Interviewer: What surface does the binder cover on this target, a GNAT family acetyltransferase from Flavobacterium?

The target sequence: MPKKLVKNSTYEIQEIKAYNFESIIEIIHESKLIGEELLNIDDAVLFIKSKLERNKAKIYATFQGVNPIGFVVLFVKINPLSVIKYNWHISYLYVKPEHRRNKIAQEMMLKCIDYAKITKAEYLSLNTGTDNFAAHKLYENLGFYRRDFIANYFYYELNLNH

The starting binder, an 80-residue minibinder: METRRERLQRKLEIINDNYDDLKDEAENMTEKEFKILVKLGGDKDSDYYEPNGLEEYKKELREILRAMDPAYAKIAAELQ

Predicted complex (target, then binder):
């Protein structure tokens, strides 16, 4: 007999390493990030795991019980004008439609910001579509600013220097 | 609290760590890997920035790699 109330499953954010990356393969695939246009998902898995093992990527996922319901992916970004800076780029932020709330995405973003600070990054950056108004509000409330406009997307940075 | 010497040493470690990864990408990144990188860099439902293909991306990486040697040498000299 199903319970009438959503169980209070608490949401938990976990760091995803190479050894537990398989726990989120299905939600990554459902997000269409790797999608049907990729002919071999195993190649994508190997690429991402290699980046995780070398600390060139960072992944957080939000779970409800054992089920992943959202994730965020960071990659290391190097600026040609300053090769001594260790900066991060948020490559993707996804929450399943039925779980979408500002707090889930916001909490994962806060994990990314904390990690960028711990690694002494100068900034954290991302791109988002010019028509993604909810994302614009989320990022700007977290202190990101729009630095550039290229084609159909805004380029945002969060300055982490004192 | 990080000292000046510790900060300079950390920067050298960053340059070395990034050099190996960028060199590998510039030499060995495949089109499949590049498509994954581009897909992971974008919002699901929006346009995203993309270099003018894999070869232009590799060209940009090689420009970064050329800048790393003098940057390393400058910091190493400051540690003397």
């Amino acid at each position: 007999m199903p319970k009438k109330l959503v169980k209070n499953s608490t949401y938990e954010i976990q760091e995803i390493k190479a050894y537990n990356f398989e726990s989120i393969i299905e939600i990554i695939h459902e997000s269409k990030l790797i999608g049907e246009e990729l002919l071999n998902i195993d190649d994508a898995v190997l690429f991402i795991k290699s980046k995780l093992e070398r600390n060139k990527a960072k992944i957080y996922a939000t779970f409800q019980g054992v089920n992943p319901i959202g994730f965020v992916v960071l990659f290391v970004k190097i600026n040609p004008l300053s090769v001594i800076k260790y900066n991060w780029h948020i490559s993707y932020l996804y929450v399943k439609p039925e779980h979408r709330r500002n707090k889930i995405a916001q909490e994962m973003m806060l994990k990314c910001i904390d990690y960028a600070k711990i690694t002494k990054a100068e900034y954290l950056s991302l791109n988002t579509g010019t028509d993604n108004f909810a994302a614009h509000k989320l990022y700007e409330n977290l202190g990101f600013y729009r630095r550039d406009f290229i084609a159909n997307y805004f380029y945002y940075e969060l300055n982490l220097n004192h | 609290m990080e000292t000046r010497r510790e900060r300079l040493q950390r920067k050298l470690e960053i340059i070395n760590d990034n050099y190996d990864d960028l060199k590998d990408e510039a030499e060995n990144m495949t089109e499949k890997e590049f498509k994954i990188l581009v897909k992971l860099g974008g919002d699901k439902d929006s346009d995203y920035y993309e270099p003018n293909g894999l070869e232009e991306y590799k060209k940009e990486l090689r420009e970064i790699l050329r800048a790393m040697d003098p940057a390393y040498a400058k910091i190493a000299a400051e540690l003397q």

Designer: Its first and third helices lie against a largely hydrophobic stretch of the target, from Ile78 to Tyr86. The first also passes the target's basic Lys51, Arg54 and Lys56, while the second covers Phe47 and neighbouring strands. Nothing here is measured in a lab: structures and outcomes alike are computed.

Interviewer: True or false: K11R/E33L strengthens predicted binding.

Designer: False; predicted binding gets weaker, and the starting design stays. In that design, binder Lys11 rests on target Ile84, and Glu33 on target Phe47. The candidate has no reliable pose, so neither replacement can be singled out.

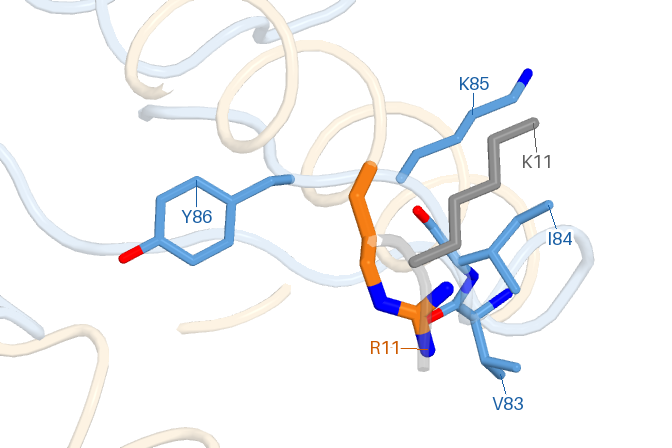
K11R overlaid on the earlier pose near target Ile84 and Tyr86, with the old side chain gray, the new orange and target residues blue. Throughout, dashed lines are the polar contacts of just the one model drawn; the text goes by what most predictions agree on, which may be fewer bonds.

Interviewer: What would you expect K11Q to do?

Designer: Probably strengthen binding, making this the current lead. Glutamine keeps lysine's contact with target Ile84, though binder Lys44 leaves target Tyr92. A neutral side chain may suit that hydrophobic neighbour better.

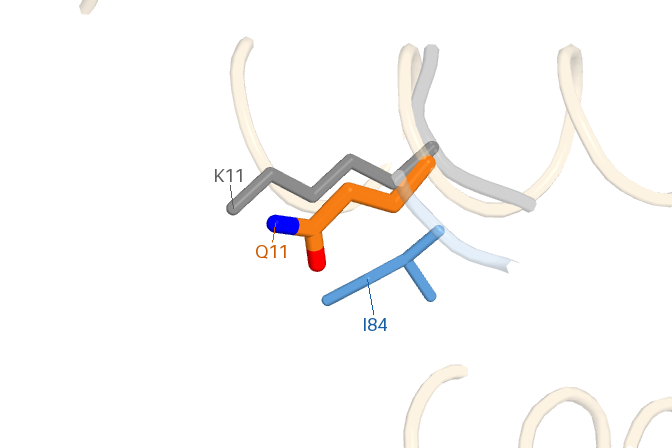
K11Q beside target Ile84.

Interviewer: Identify the predicted impact of R10Q/G41E/A67F/M68E.

Designer: Predicted binding strength drops sharply, with no credible pose. In the current lead, binder Arg10 touches target Lys120, Gly41 grazes the target's strands, and Ala67 and Met68 sit by target Val83. Charge in place of methionine, or crowding by the larger side chains, could be responsible.

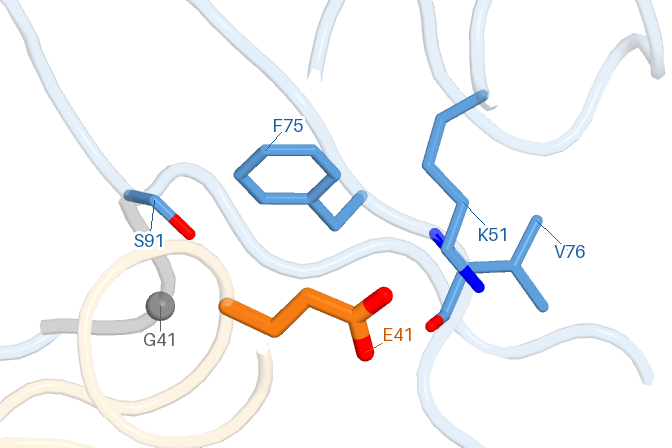
G41E near target Lys51, Phe75, Val76 and Ser91.

Interviewer: True or false: Q11M/I15E/E25S/M68W improves predicted binding.

Designer: False; it gets much weaker, and the placement is uncertain. The binder's Gln11 and Ile15 normally meet target Ile84, Glu25 pairs with target Lys51, and Met68 covers target Val83. Putting a charge against Ile84 and removing a salt bridge are both plausible costs.

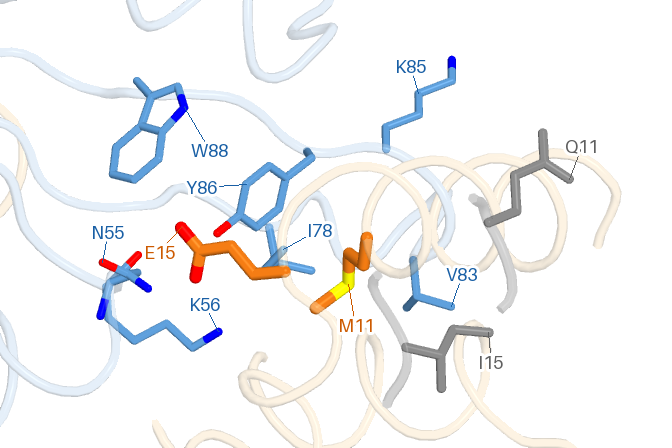
I15E and Q11M overlaid on the earlier pose, near target Ile78, Val83 and Tyr86.

Interviewer: What do you expect from I15Q/D21N/I64R/I75V?

Designer: Probably far weaker binding, again without a dependable pose. Binder Ile15 and Ile64, which cover target Ile84, Ile78 and Pro80, become polar, and Asp21 loses the charge that pairs with target Arg54. Binder Ile75 only skims the target. The blame can't be divided.

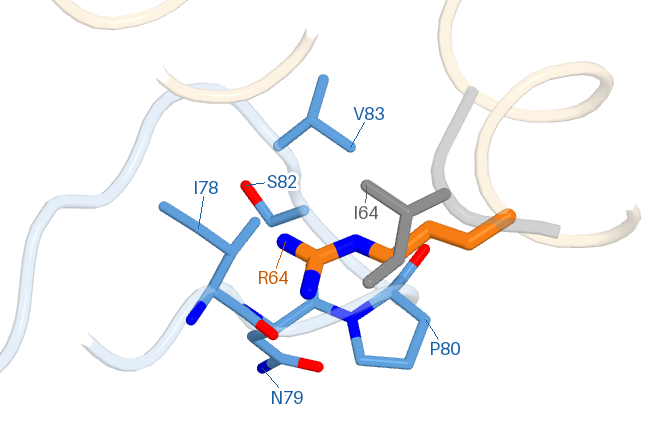
I64R overlaid on the earlier pose, near target Ile78, Pro80 and Val83.

Interviewer: How does I14V/D21E/D24L/L40I affect predicted binding?

Designer: Its strength increases, and all four replacements carry forward in a shifted pose. The binder's longer Glu21 forms salt bridges with both Lys51 and Arg54 of the target, where aspartate bridged only to Arg54. Leu24 adds packing against that arginine, and Val14 keeps isoleucine's contacts. Ile40, however, loses leucine's hold on the hydrophobic patch around target Phe47 and Phe75, so the gain may come from the first helix.

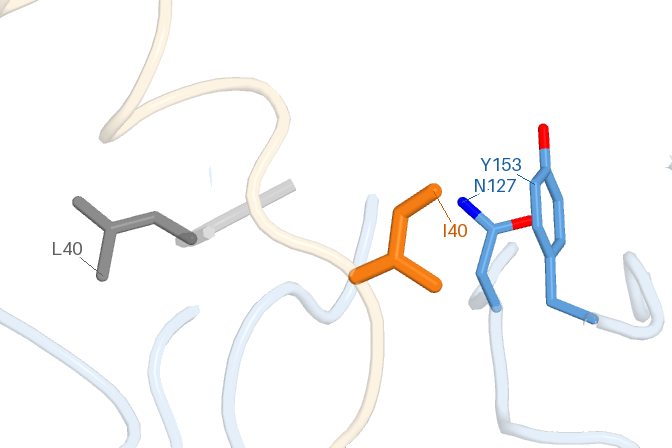
L40I, with the old binder overlaid on the new pose, near target Asn127 and Tyr153.

Interviewer: True or false: V14I strengthens predicted binding.

Designer: False; it weakens, so valine stays. Both residues touch target Ile84, Lys85 and Tyr86, but the pose moves and binder Leu37 leaves target Phe47. The extra carbon may fit less well, which suggests valine contributes to the previous gain.

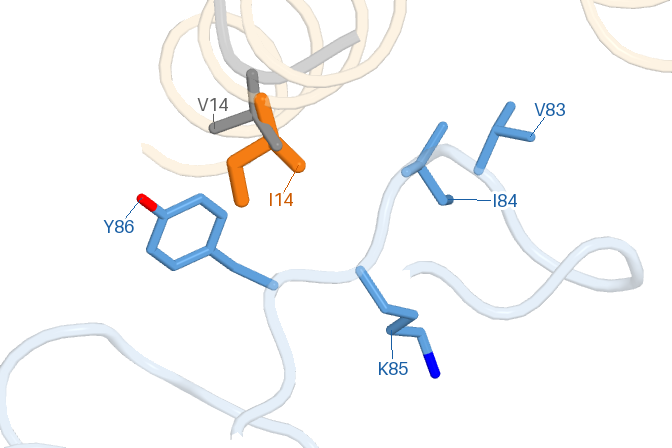
V14I beside target Ile84, Lys85 and Tyr86.

Interviewer: What would you expect of D17M?

Designer: Probably much weaker binding, with no trustworthy pose. Binder Asp17 makes a salt bridge with target Lys56 and a hydrogen bond with target Tyr86. Methionine can't reproduce that polar pairing, which likely explains the loss.

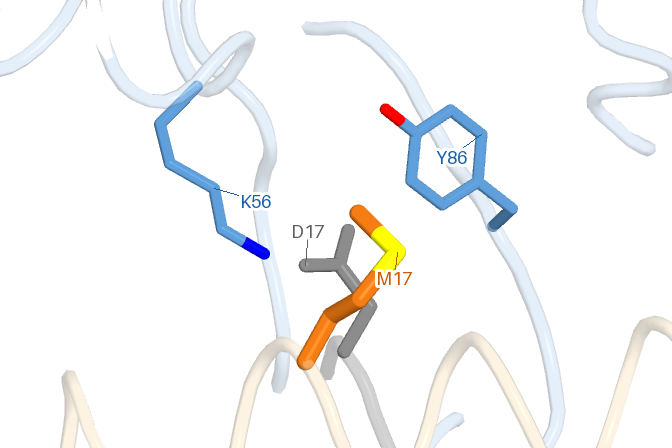
D17M near target Lys56 and Tyr86.

Interviewer: Identify the predicted impact of P70S.

Designer: Predicted binding strength increases, and this becomes the current lead. Neither residue makes lasting contact with the target, so the contacts offer no direct explanation. Removing proline may relax the third helix. As the pose shifts, binder Asp17 trades its salt bridge to target Lys56 for a backbone hydrogen bond, and Asn18 also bonds to that lysine.

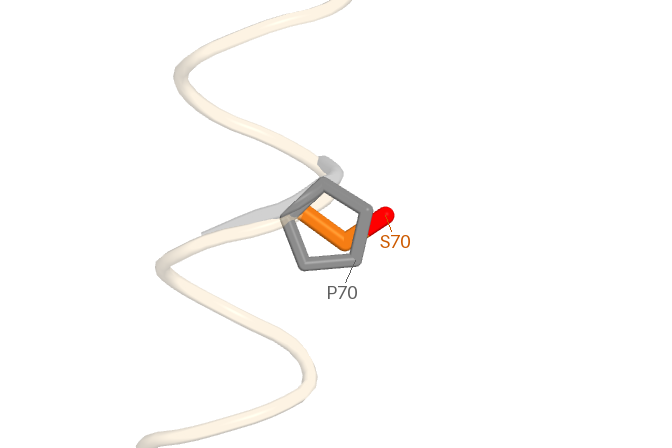
P70S, with no target residue close enough to draw.

Interviewer: True or false: N18L/A67K strengthens predicted binding.

Designer: True, it improves, and both are kept. Binder position 18 gives up hydrogen bonds to target Lys56 and Tyr86, but leucine packs against both Ile78 and Tyr86, suiting their nonpolar surfaces. Lys67 retains alanine's contact with target Val83 and reaches the backbone of Pro80 with a hydrogen bond. Binder Asp17 also regains its salt bridge. Either replacement could drive the gain.

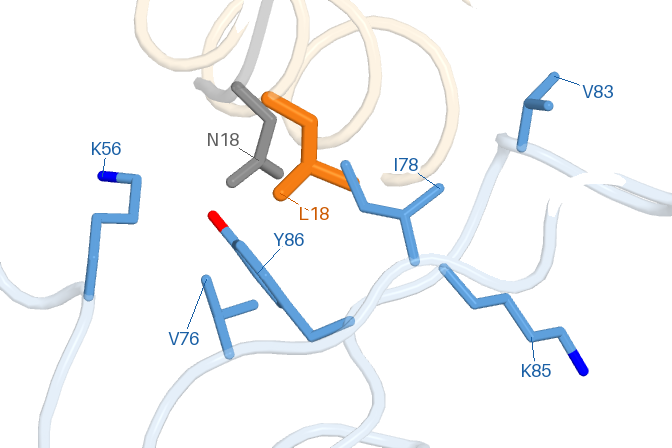
N18L among target Lys56, Ile78, Val83 and Tyr86.

Interviewer: What do you expect D17K/L18W/G42T to do?

Designer: Probably weaken binding greatly; no convincing pose emerges. Binder Lys17 would face target Lys56 with a like charge, and tryptophan may overfill leucine's space by target Ile78 and Tyr86. Threonine could also disturb the binder loop where Gly42 makes a backbone hydrogen bond with target Asn127.

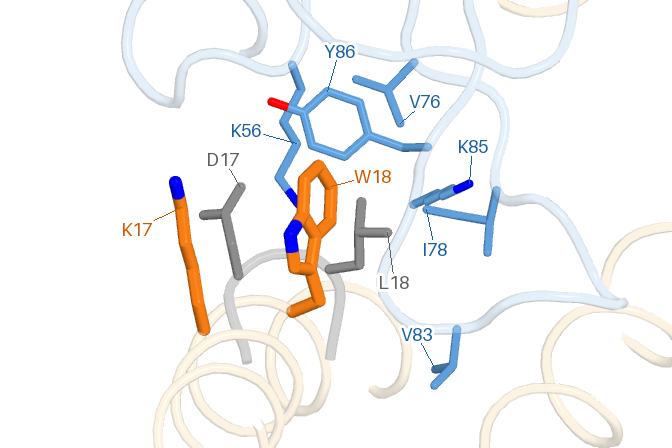
L18W and D17K near target Lys56, Ile78 and Tyr86.

Interviewer: What is the predicted impact of V14P/L24Y/E25Q/A71V?

Designer: A steep fall in predicted binding strength, with the pose unresolved. Proline may distort the first helix where Val14 meets target Lys85 and Tyr86, and Gln25 lacks the charge to pair with target Lys51. Binder Leu24 and Ala71 make only glancing contacts beforehand, but can't be ruled out.

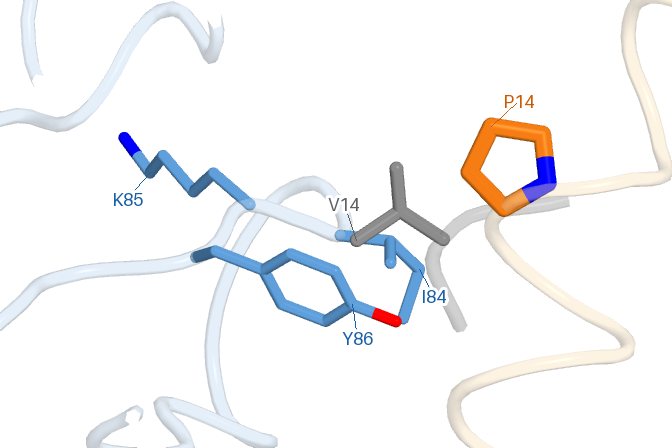
V14P near target Ile84, Lys85 and Tyr86.

Interviewer: True or false: L18V/G42L/M68N improves predicted binding.

Designer: False; it gets far weaker. Binder position 18 keeps target Ile78 but swaps Tyr86 for Val83. Leu42 loses glycine's bond to target Asn127, and Asn68 loses methionine's reach to Ile78. Binder Lys67 also lets go of the target. New contacts elsewhere, including a salt bridge to target Arg147, apparently don't compensate.

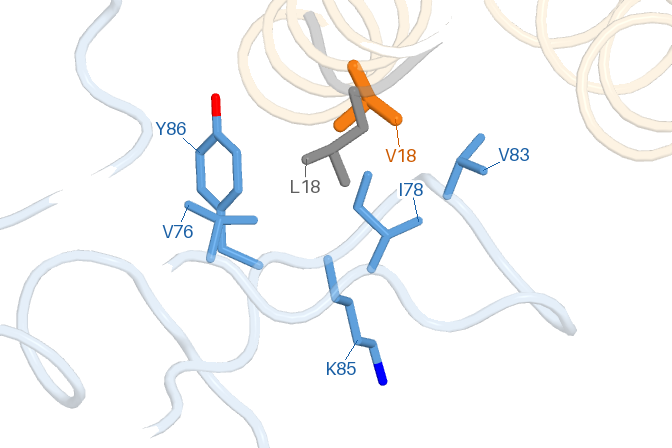
L18V near target Ile78, Val83 and Tyr86.

Interviewer: What would you expect from E2Q/Q11G/I40Q?

Designer: Probably weaker binding. Binder positions 2 and 11 only brush the target, before and after. Ile40, by now settled against target Phe47, Phe75 and Tyr92 with a backbone hydrogen bond to Ser91, becomes a glutamine touching Asn127 instead, and the pose shifts. A polar side chain likely suits that aromatic patch poorly, though glycine may also loosen the first helix.

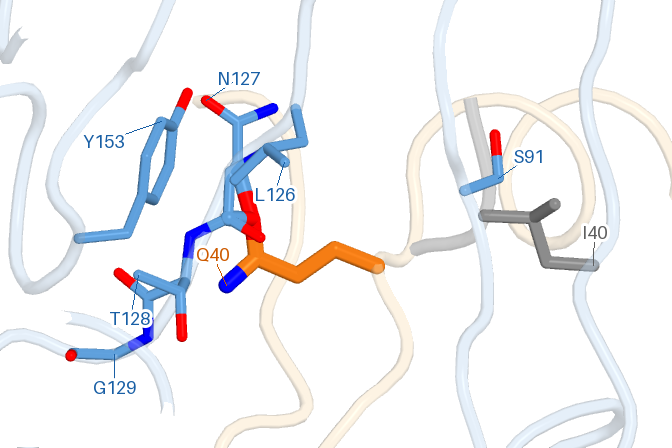
I40Q, with the old binder overlaid on the new pose, near target Ser91, Asn127 and Tyr153.

Interviewer: Identify the predicted impact of L18V alone.

Designer: Predicted binding strength decreases greatly. Valine still touches target Ile78 and Tyr86, but the binder moves: Leu37 loses target Phe47, and Ile40 loses target Ser91 and Tyr92. Leucine's length may set how the whole binder sits. This replacement could by itself account for the decline with L18V/G42L/M68N.

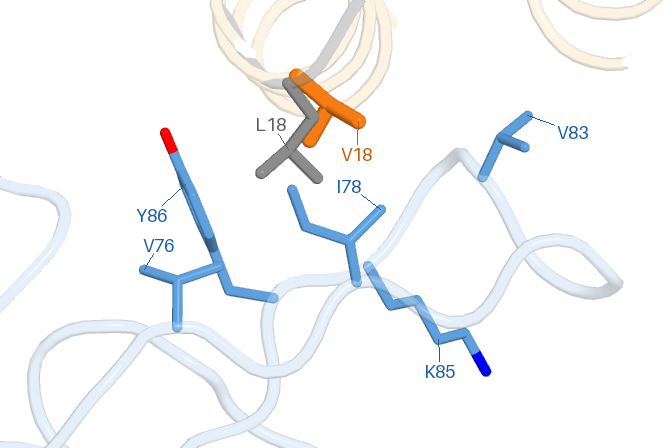
L18V beside target Val76, Ile78 and Tyr86.

Interviewer: True or false: A71E/E78A strengthens predicted binding.

Designer: False; it is essentially unchanged, so the current lead stays. Binder Glu71 leans on target Val83, which alanine only grazes, and binder position 78 has no stable contact either way. Small gains and losses elsewhere may cancel out.

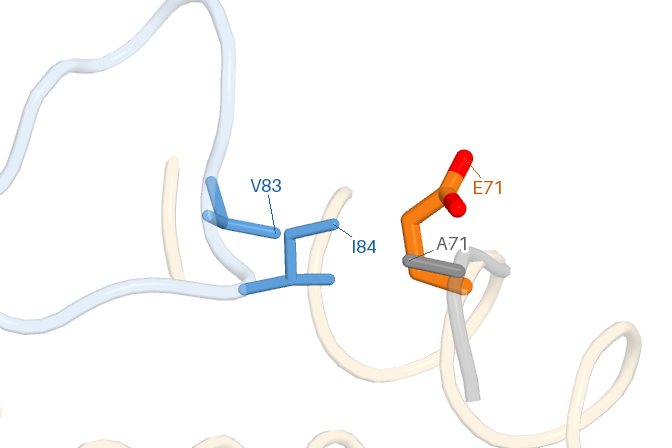
A71E near target Val83 and Ile84.

Interviewer: What do you expect of K39H/G41N/Y49Q?

Designer: Probably stronger binding, and all three carry forward. Binder Lys39 has a salt bridge to target Glu36 and touches target Leu39. Histidine gives up the bridge, but packs against target Ile34, Leu39 and Tyr92 and hydrogen bonds to Tyr92 and the Gly35 backbone. A ring with polar nitrogens seems well suited to this mixed surface. Binder Asn41 adds a backbone hydrogen bond with target Asn127, while position 49 stays out of steady contact. No replacement here is isolated.

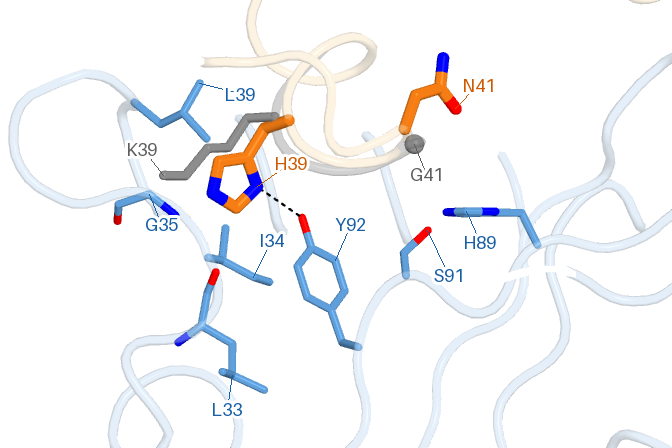
K39H and G41N near target Ile34, Gly35, Leu39 and Tyr92.

Interviewer: How does E2Q/V14G/L24D affect predicted binding?

Designer: Its strength falls sharply, leaving no reliable pose. Glycine removes the binder side chain resting on target Lys85 and Tyr86 and may destabilize the helix. Aspartate gives up leucine's packing on target Arg54, while binder position 2 is peripheral. Position 14 is a plausible cause, though not an isolated one.

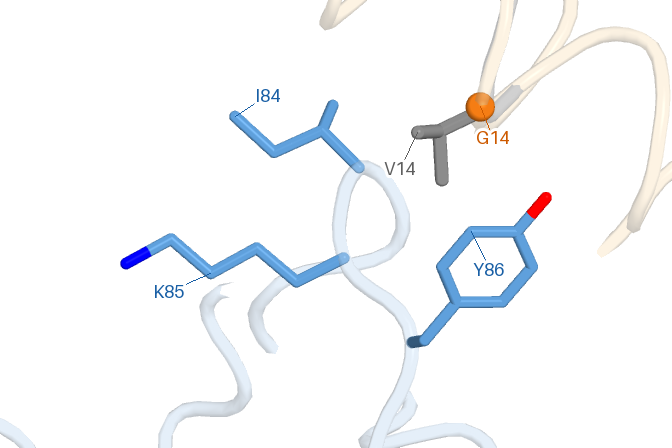
V14G overlaid on the earlier pose, near target Ile84, Lys85 and Tyr86.

Interviewer: Which design comes out best overall?

Designer: The one combining K11Q/I14V/N18L/D21E/D24L/K39H/L40I/G41N/Y49Q/A67K/P70S. Its interface is confidently modelled, and its predicted binding is far stronger than the starting design's.

Its sequence: METRRERLQRQLEVINDLYDELKLEAENMTEKEFKILVHINGDKDSDYQEPNGLEEYKKELREILRKMDSAYAKIAAELQ

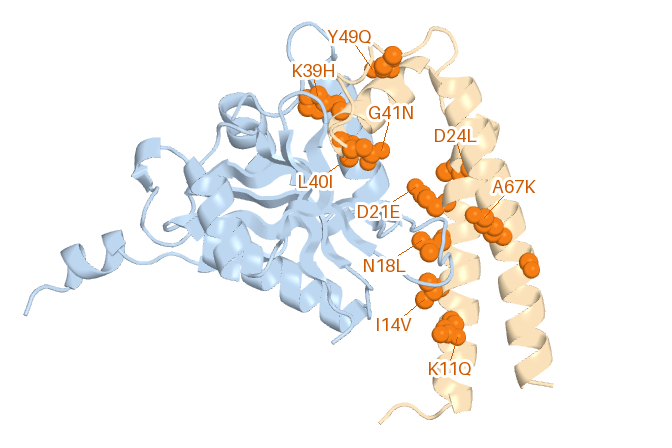
The final complex, with the target pale blue, the binder pale orange and side chains that differ from the start as orange spheres.

Interviewer: What does this target want from a binder?

Designer: The predictions favor well-fitted hydrophobic side chains against the target's Ile78 to Tyr86 stretch: binder Val14, Ile15, Leu18, Ile64 and Met68. Size matters, since valine outperforms isoleucine at 14 while leucine far outperforms valine at 18. Neutral Gln11 is preferred beside target Ile84, and binder Lys67 can reach the target's Pro80 backbone.

Facing the target's Lys51, Arg54 and Lys56, they favor acids at binder positions 17, 21 and 25, with Leu24 alongside. On the second helix, they favor hydrophobic Ile36, Leu37 and Ile40 over target Phe47, and His39 to combine packing with hydrogen bonds at target Tyr92. Away from the interface, serine is preferred to proline at binder position 70.

The clearest things to avoid are removing the acid at binder position 17 and shortening Leu18. Proline or glycine at 14, and polar residues at 15, 40, 64 or 68, also look unfavorable, though that evidence comes only from candidates with several replacements.